# An antibody Fv against a DUF2093 domain-containing protein

The surface this antibody covers on its target, a DUF2093 domain-containing protein from Hyphomicrobiaceae, centres on two short strands joined by an acidic turn. Beside them lie a short helix, a loop rich in aromatic residues and a tyrosine from a later helix.

Target sequence: MSTADTLLGLKTEARVKYLDSDFQVMAPGDFVRCAVTAKPIAISDLKYWSVDLQEPYLNAEVSARRYKELQEQK

Starting Fv: VH: QVQLVQSGAEVKKPGASVKVSCKASGYNFTERAIHWVRQAPGQGLEWIGKIQIQIDVQHFNQKFEDRATLTVDRSTSTVYMELSSLRSEDTAVYYCAKRDKGGFAYWGQGTTVTVSS VL: DIQMTQSPSSLSASVGDRVTITCRTSGNIINKLAWYQQKPGKAPKLLIYNANKLQDAVPSRFSGSGSGTDYTLTISSLQPEDFATYYCQHTFSLPPTFGGGTKVEIK

Structure prediction before any mutation:
Amino acid sequence: MSTADTLLGLKTEARVKYLDSDFQVMAPGDFVRCAVTAKPIAISDLKYWSVDLQEPYLNAEVSARRYKELQEQK
Amino acid sequence: QVQLVQSGAEVKKPGASVKVSCKASGYNFTERAIHWVRQAPGQGLEWIGKIQIQIDVQHFNQKFEDRATLTVDRSTSTVYMELSSLRSEDTAVYYCAKRDKGGFAYWGQGTTVTVSS
Amino acid sequence: DIQMTQSPSSLSASVGDRVTITCRTSGNIINKLAWYQQKPGKAPKLLIYNANKLQDAVPSRFSGSGSGTDYTLTISSLQPEDFATYYCQHTFSLPPTFGGGTKVEIK
């Protein structure tokens, strides 16, 4: 249990399948973890993800940073 | 066969609320989100929001966050979109839609909401 | 939010013409783009998803192309039934915003 989990009140991590303009909850929960920052994202705040990588992102800036990093690693 | 059937036309006065229904059939209702889109007369398409039915979580276009609510009745496979504090610019056709592959492949027939004094 | 700029806003063409419609985005959407056709009084119909994938039962005269921030819908030989308004939409993030539309009128 992390400090971030404590701030969210011992909530359950969801398992999510990411889709274009949508996502499917595979196992119910209250949050997912940003693939870049490891910070929790409440499902109600989730707006950015990669379908190809199946990764959620904290916000637009993190999503753009991840994309740029992946292009530079080619 | 996926089908989305919406409630009938509504006429409202400014300041009122409207609640539009979308009954889904032909797929596992709780496993997919239902999206809402509107179109004012002679205008383009505007995404309102979606509801993630399994966990009852809503996402909205920021423009509508203060006035829109999405709810679900799982026993009838029906989603409801409620818009409050109506204004004349809310006059539009309201659609529910469901994603398939990379786009909204399934649409309801539309519900005309007219807001006039 | 990602802004979608669609052009032209309207065009007139003859049956048999090649028609192109463009959609520009304010940020890279990595081919997460859909195209819709809408006729008066009807719900939109999905034509193209993921920039260049043809939806089932859509005629092959419709095609999509582009990448990054610039995308194009092409109708290779315009037919009378193609008189409609066309919309792009990104499917990259929430909100999945739409372009302003392009009305295609038959001469």

All structures and binding outcomes described here are computed, not measured. Antibody residues are labelled heavy or light, and numbering runs sequentially along each chain instead of following an antibody scheme. Each variant makes one substitution in the running best, which at first is the starting Fv.

## CDR-L3 and CDR-H2 along the strands and short helix

Light P96S replaces a CDR-L3 proline that rests against target Ser21 in the turn. The predicted change in binding is negligible, and the proline stays. The serine only grazes Ser21, which suggests that this small contact contributes little.

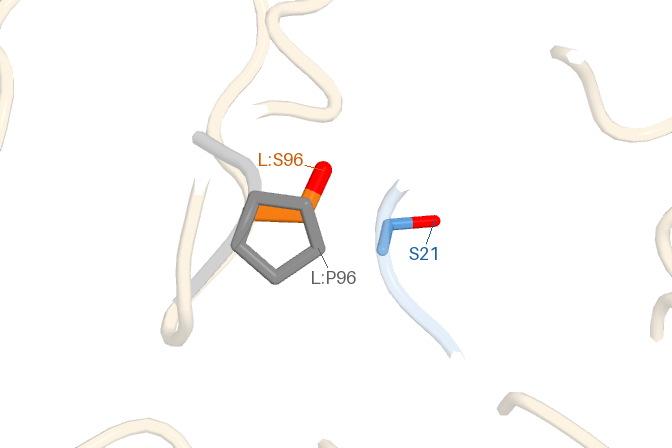
Light P96S beside target Ser21, with the old side chain in gray, the new one in orange and the target in blue. Throughout, dashed lines are the polar contacts of just the one model drawn; the discussion ignores those that don't recur across predictions.

Heavy V57F alters a CDR-H2 valine that lies against target Ile43 and Ser44 in the short helix. In the presence of V57F, predicted binding appears diminished, so the valine is retained. The phenylalanine cannot be placed reliably. One possible explanation is that a site suited to a compact, branched side chain has little room for an aromatic ring.

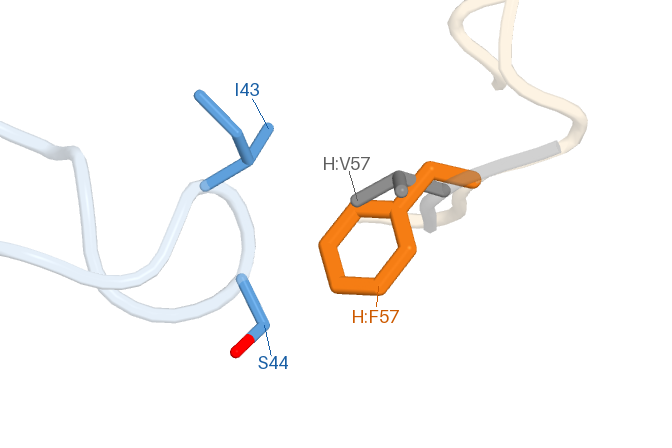
Heavy V57F with target Ile43 and Ser44.

Heavy Q52T changes a CDR-H2 glutamine that contacts target Phe23 and hydrogen-bonds to its backbone. This variant is predicted to bind the target far better, and it becomes the running best. Threonine keeps the Phe23 contact without the hydrogen bond, while heavy His59 gains a hydrogen bond to the backbone of target Ser44. The shorter, less flexible side chain may let the loop settle more favorably, more than repaying the lost bond.

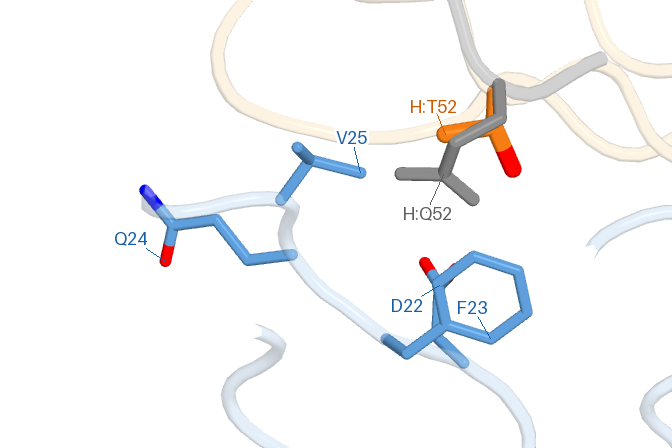
Heavy Q52T with target Asp22, Phe23, Gln24 and Val25.

## The CDR3 loops at the turn and aromatic loop

Heavy G103P replaces a CDR-H3 glycine that has no persistent contact with the target. If this substitution is made, binding is expected to be comparable, so it is not carried forward. The proline brushes target Asp20 and Ser21. Elsewhere, heavy His35 hydrogen-bonds to target Asp22, heavy Arg99 lies against that same aspartate, and light Asn50 hydrogen-bonds to target Asp20. The contacts do not explain why these additions bring no benefit.

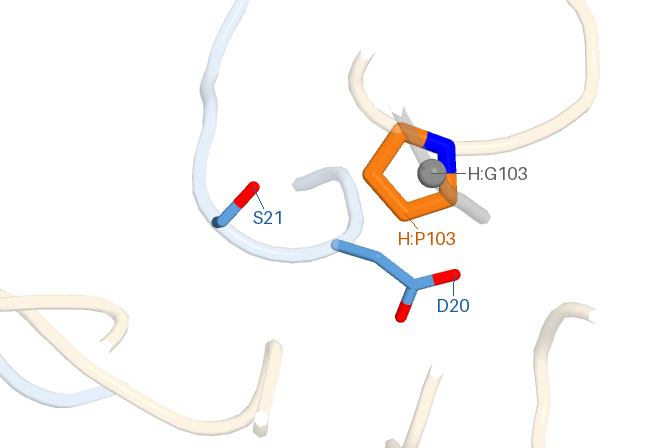
Heavy G103P with target Asp20 and Ser21.

Light L94S changes a CDR-L3 leucine whose side chain sits against target Lys47 and Trp49, and whose backbone hydrogen-bonds to that of Lys47. The predicted effect on binding is a large decrease, and the leucine stays. The serine has no well-defined position in the model. A small polar group is probably a poor replacement for a leucine that covers the tryptophan ring and the hydrocarbon part of the lysine.

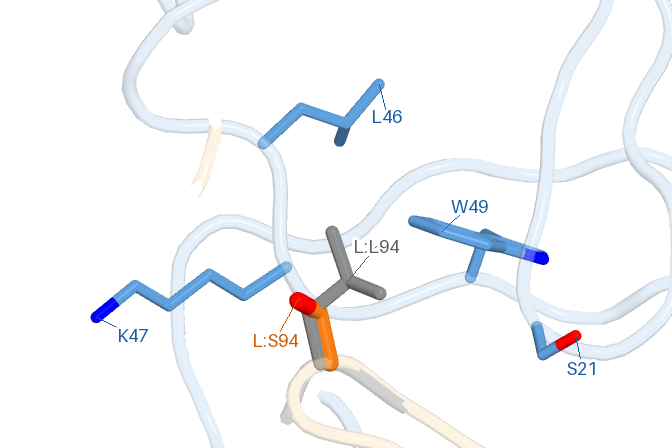
Light L94S with target Ser21, Leu46, Lys47 and Trp49.

Light L94V puts a smaller hydrophobic residue in place of the same leucine, next to target Lys47 and Trp49. With L94V present, modelled binding appears weaker, and the running best is unchanged. Valine keeps both contacts and the backbone hydrogen bond, and heavy Lys50 gains a hydrogen bond to the backbone of target Ser21. The contacts alone do not account for the loss, but the shorter valine may fill the space less completely.

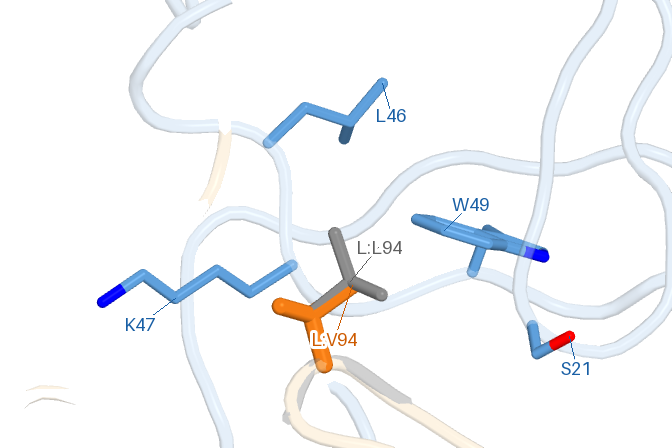
Light L94V with target Ser21, Leu46, Lys47 and Trp49.

## The short helix and the target's tyrosines

Heavy V57R introduces a long, charged side chain where valine meets target Ile43 and Ser44. This variant is predicted to bind far worse and is set aside. Arginine touches Ser44 but no longer Ile43, and heavy His59 loses its hydrogen bond to the Ser44 backbone. The substitution seems both to remove a nonpolar contact and to disturb a neighbor.

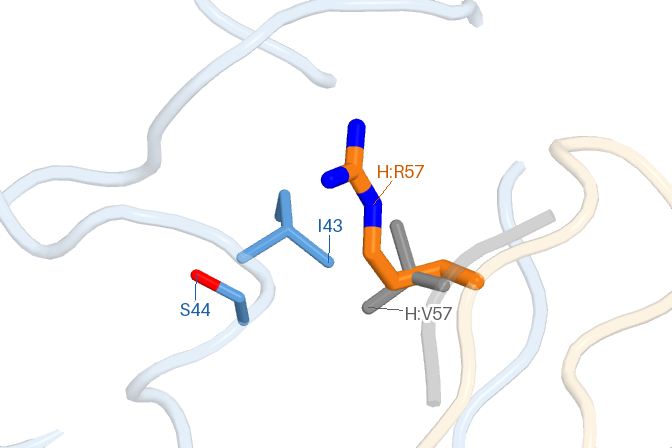
Heavy V57R with target Ile43 and Ser44.

Light S93R replaces a CDR-L3 serine that lies against target Tyr48. If S93R is made, binding is expected to be poorer, so it is not adopted. Arginine still contacts Tyr48, and heavy His35 gains a hydrogen bond to target Asp22, so no lost contact explains the result. Confining a large, flexible cation near target Lys47 may carry a cost.

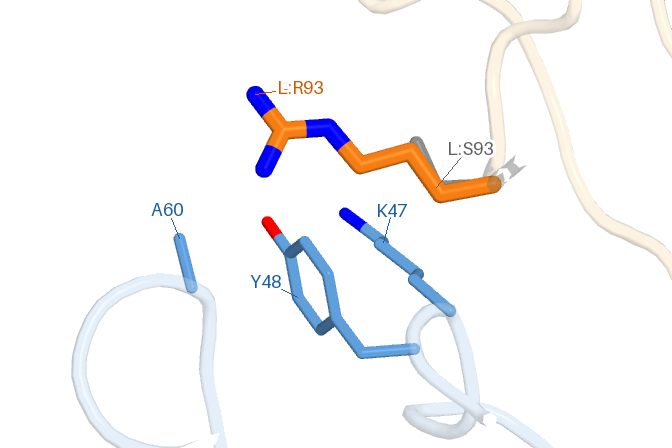
Light S93R with target Lys47, Tyr48 and Ala60.

Heavy V57S exchanges the valine on target Ile43 and Ser44 for a small polar residue. The computed change in binding is a decrease, and valine again remains. Serine scarcely reaches either target residue. Taken with the phenylalanine and arginine variants, this suggests that the position needs a nonpolar side chain of moderate size.

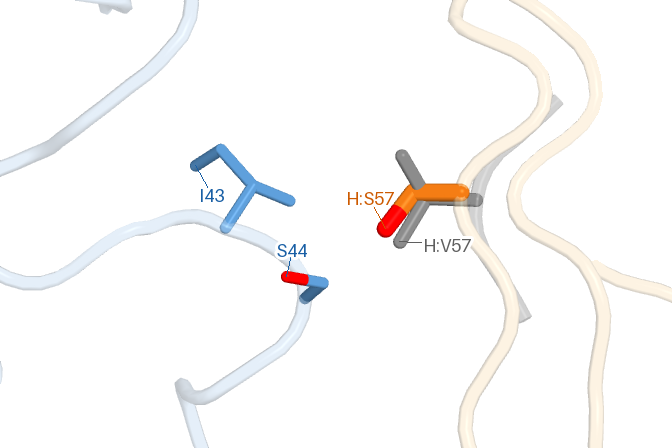
Heavy V57S with target Ile43 and Ser44.

Light I30V shortens a CDR-L1 isoleucine that rests on target Tyr67 in the later helix. In its presence, predicted binding appears unaffected, and the running best keeps isoleucine. Valine also reaches Tyr67, so the extra carbon of isoleucine probably adds little.

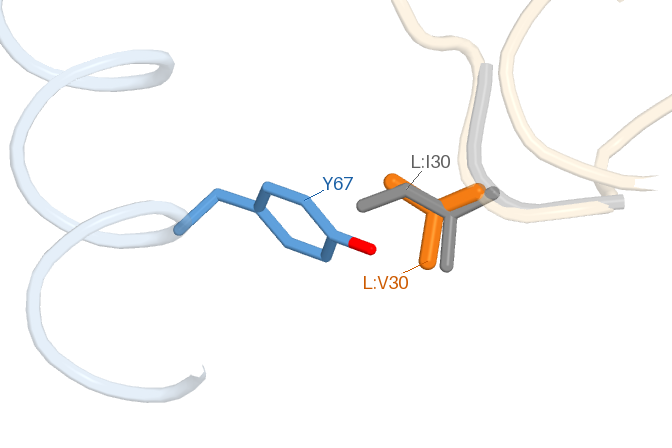
Light I30V with target Tyr67.

Light S93A removes the hydroxyl from the serine beside target Tyr48. The variant is predicted to bind better and becomes the running best, which now carries heavy Q52T and light S93A. Alanine keeps the Tyr48 contact, and no new interaction accounts for the gain. A methyl group may suit the aromatic surface better than a hydroxyl that must shed water without finding a partner. A preference for a small nonpolar residue would also fit the arginine result.

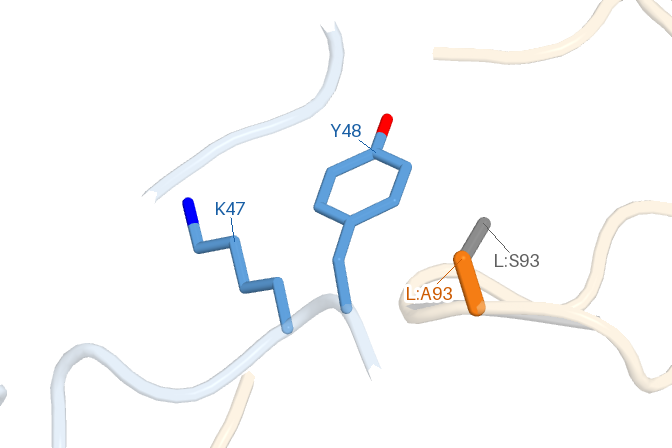
Light S93A with target Lys47 and Tyr48.

Light I30V is now made in this new background, again trimming the isoleucine that meets target Tyr67. With this substitution, binding is expected to be comparable, and isoleucine stays. Valine maintains the Tyr67 contact, while heavy Arg99 comes to lie against target Asp20. The two branched side chains seem interchangeable in either background.

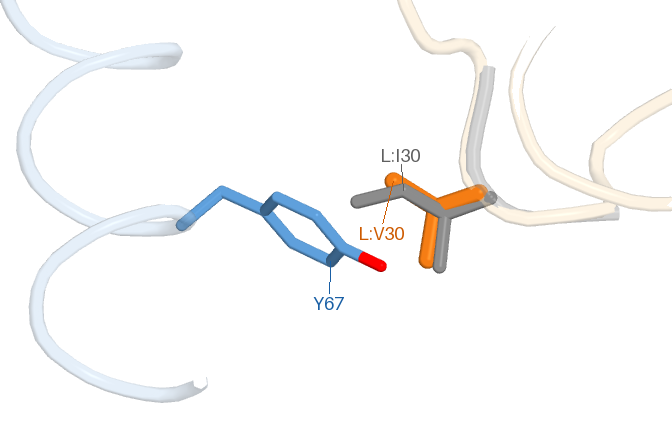
Light I30V with target Tyr67.

## CDR-H2 and CDR-L3 on the nonpolar patches

Heavy I55R replaces a CDR-H2 isoleucine that spans target Val25 and Ile43. The predicted result is a large decrease in binding, so the isoleucine is kept. Arginine contacts target Val25 and Pro28, hydrogen-bonds to the backbone of target Gly29 and forms a salt bridge with target Asp30, but it leaves Ile43. The new polar interactions must compete with water, and they probably cannot repay the loss of a close hydrophobic fit.

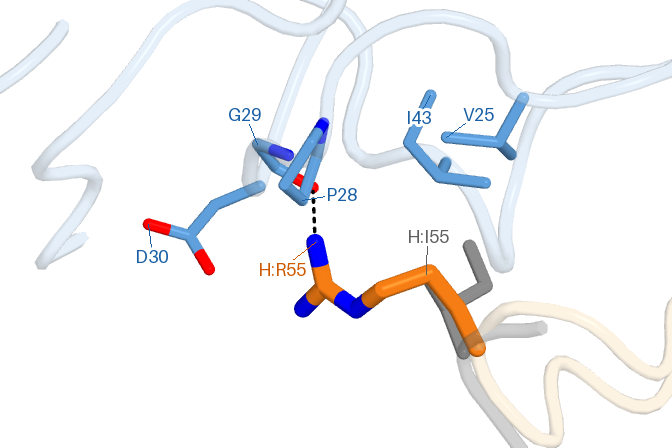
Heavy I55R with target Val25, Pro28, Gly29, Asp30 and Ile43.

Light L94K places a lysine where leucine meets target Lys47 and Trp49. In the presence of L94K, modelled binding appears greatly diminished, and the variant is dropped. The position of the new lysine is uncertain, although its charge could be unfavorable beside Lys47. Since serine and lysine both cost more than valine does, the site appears to need hydrophobic character first and the shape of leucine second.

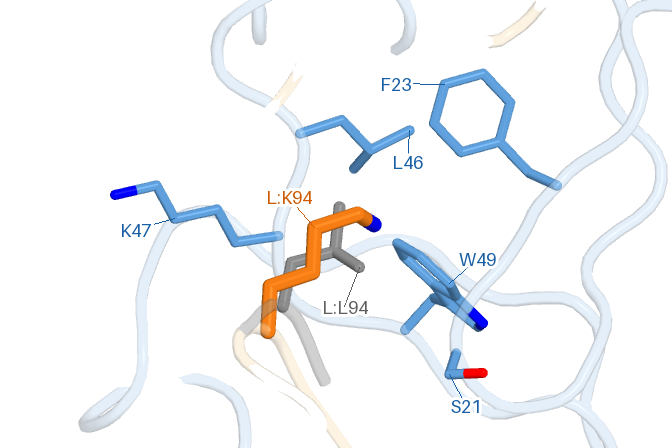
Light L94K with target Ser21, Phe23, Leu46, Lys47 and Trp49.

Heavy Q54D changes a CDR-H2 glutamine that, in the running best, lies against target Val25 and hydrogen-bonds to its backbone. This variant is predicted to bind worse, so glutamine remains. Aspartate makes only marginal contact with Val25, and the hydrogen bond is gone. The likely reason is that it is shorter and, unlike an amide, its carboxylate cannot donate a hydrogen bond.

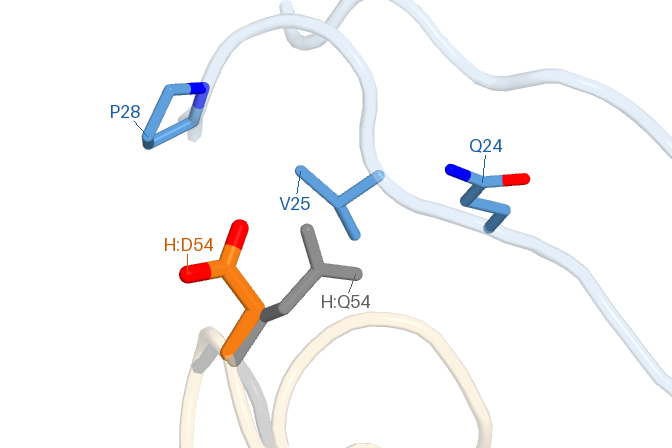
Heavy Q54D with target Gln24, Val25 and Pro28.

## CDR-L1 at the later helix and CDR-H3 beside the turn

Light N28A removes the amide of a CDR-L1 asparagine that touches target Tyr67. If N28A is made, binding is expected to be much the same, and the running best does not change. Alanine still touches Tyr67, which implies that the amide does little for this contact.

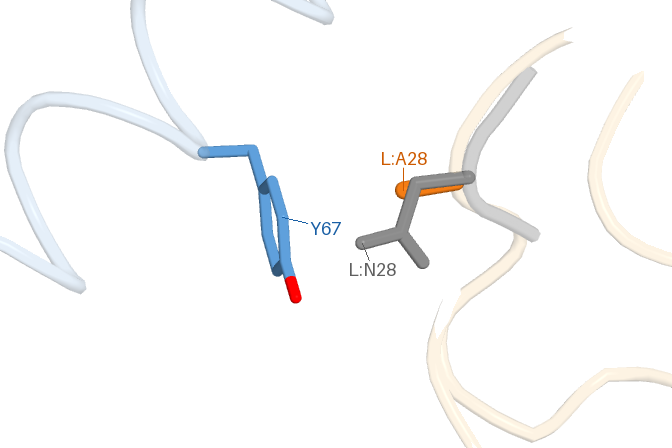
Light N28A with target Tyr67.

Heavy R99G removes the side chain of a CDR-H3 arginine that lies against target Leu19. The predicted change in binding is an increase, and the substitution is carried forward. Glycine makes no lasting target contact, but the surrounding interactions shift. Heavy Arg32 now contacts Leu19 and forms a salt bridge with target Asp22, giving up its hydrogen bond to target Gln24. The backbone of heavy Glu31 bonds to Gln24 instead, and light Thr91 loses its packing against target Ser21. Removing one arginine plausibly makes room for another that is better placed to pair with the aspartate.

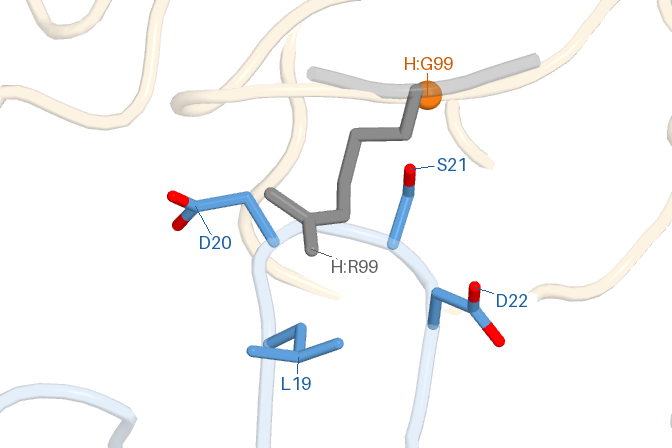
Heavy R99G with target Leu19, Asp20, Ser21 and Asp22.

## The whole interface

The best design overall combines heavy Q52T, heavy R99G and light S93A. It is predicted to bind far better than the starting Fv, and its interface is modelled with confidence.

Final Fv: VH: QVQLVQSGAEVKKPGASVKVSCKASGYNFTERAIHWVRQAPGQGLEWIGKITIQIDVQHFNQKFEDRATLTVDRSTSTVYMELSSLRSEDTAVYYCAKGDKGGFAYWGQGTTVTVSS VL: DIQMTQSPSSLSASVGDRVTITCRTSGNIINKLAWYQQKPGKAPKLLIYNANKLQDAVPSRFSGSGSGTDYTLTISSLQPEDFATYYCQHTFALPPTFGGGTKVEIK

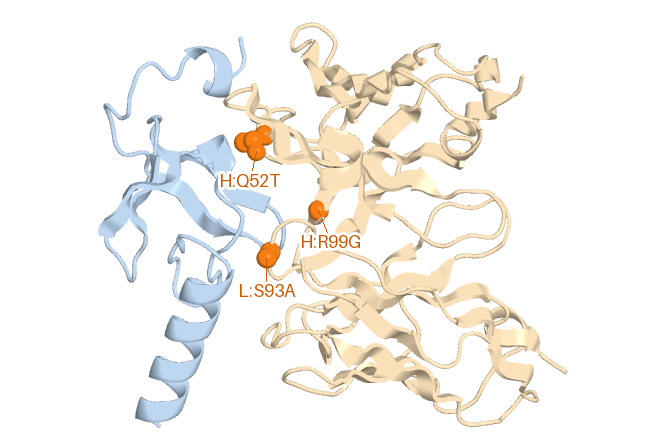
The final complex, with the target in pale blue, the antibody in pale orange and the side chains that differ from the start as orange spheres.

The predictions favor a binder that covers this target's nonpolar patches with aliphatic side chains of matching size. Light Leu94 sits on target Lys47 and Trp49, heavy Ile55 spans target Val25 and Ile43, and heavy Val57 meets target Ile43 and Ser44. Every replacement tried at these positions weakens predicted binding. At heavy position 54, glutamine, which reaches the backbone of target Val25, is preferred to aspartate.

Smaller residues are favored elsewhere: threonine at heavy 52 against target Phe23, alanine at light 93 against target Tyr48, and glycine at heavy 99. The two heavy-chain substitutions seem to act partly through other residues, heavy His59 and Arg32. In the final model, heavy Arg32 and Lys50 pair with target Asp22, light Lys32 pairs with target Asp20 and Asp52, and heavy His59 bonds to the backbone in and beside the short helix, although no variant tests these residues directly. Light positions 28, 30 and 96 and heavy position 103 tolerate the substitutions tried.

The predictions argue against long, positively charged side chains at heavy 55 and 57 and at light 93 and 94, against an aromatic ring at heavy 57, and against shrinking heavy Val57 or light Leu94. On this surface they favor preserving a close nonpolar fit, even over a substitution that offers a new hydrogen bond and a salt bridge.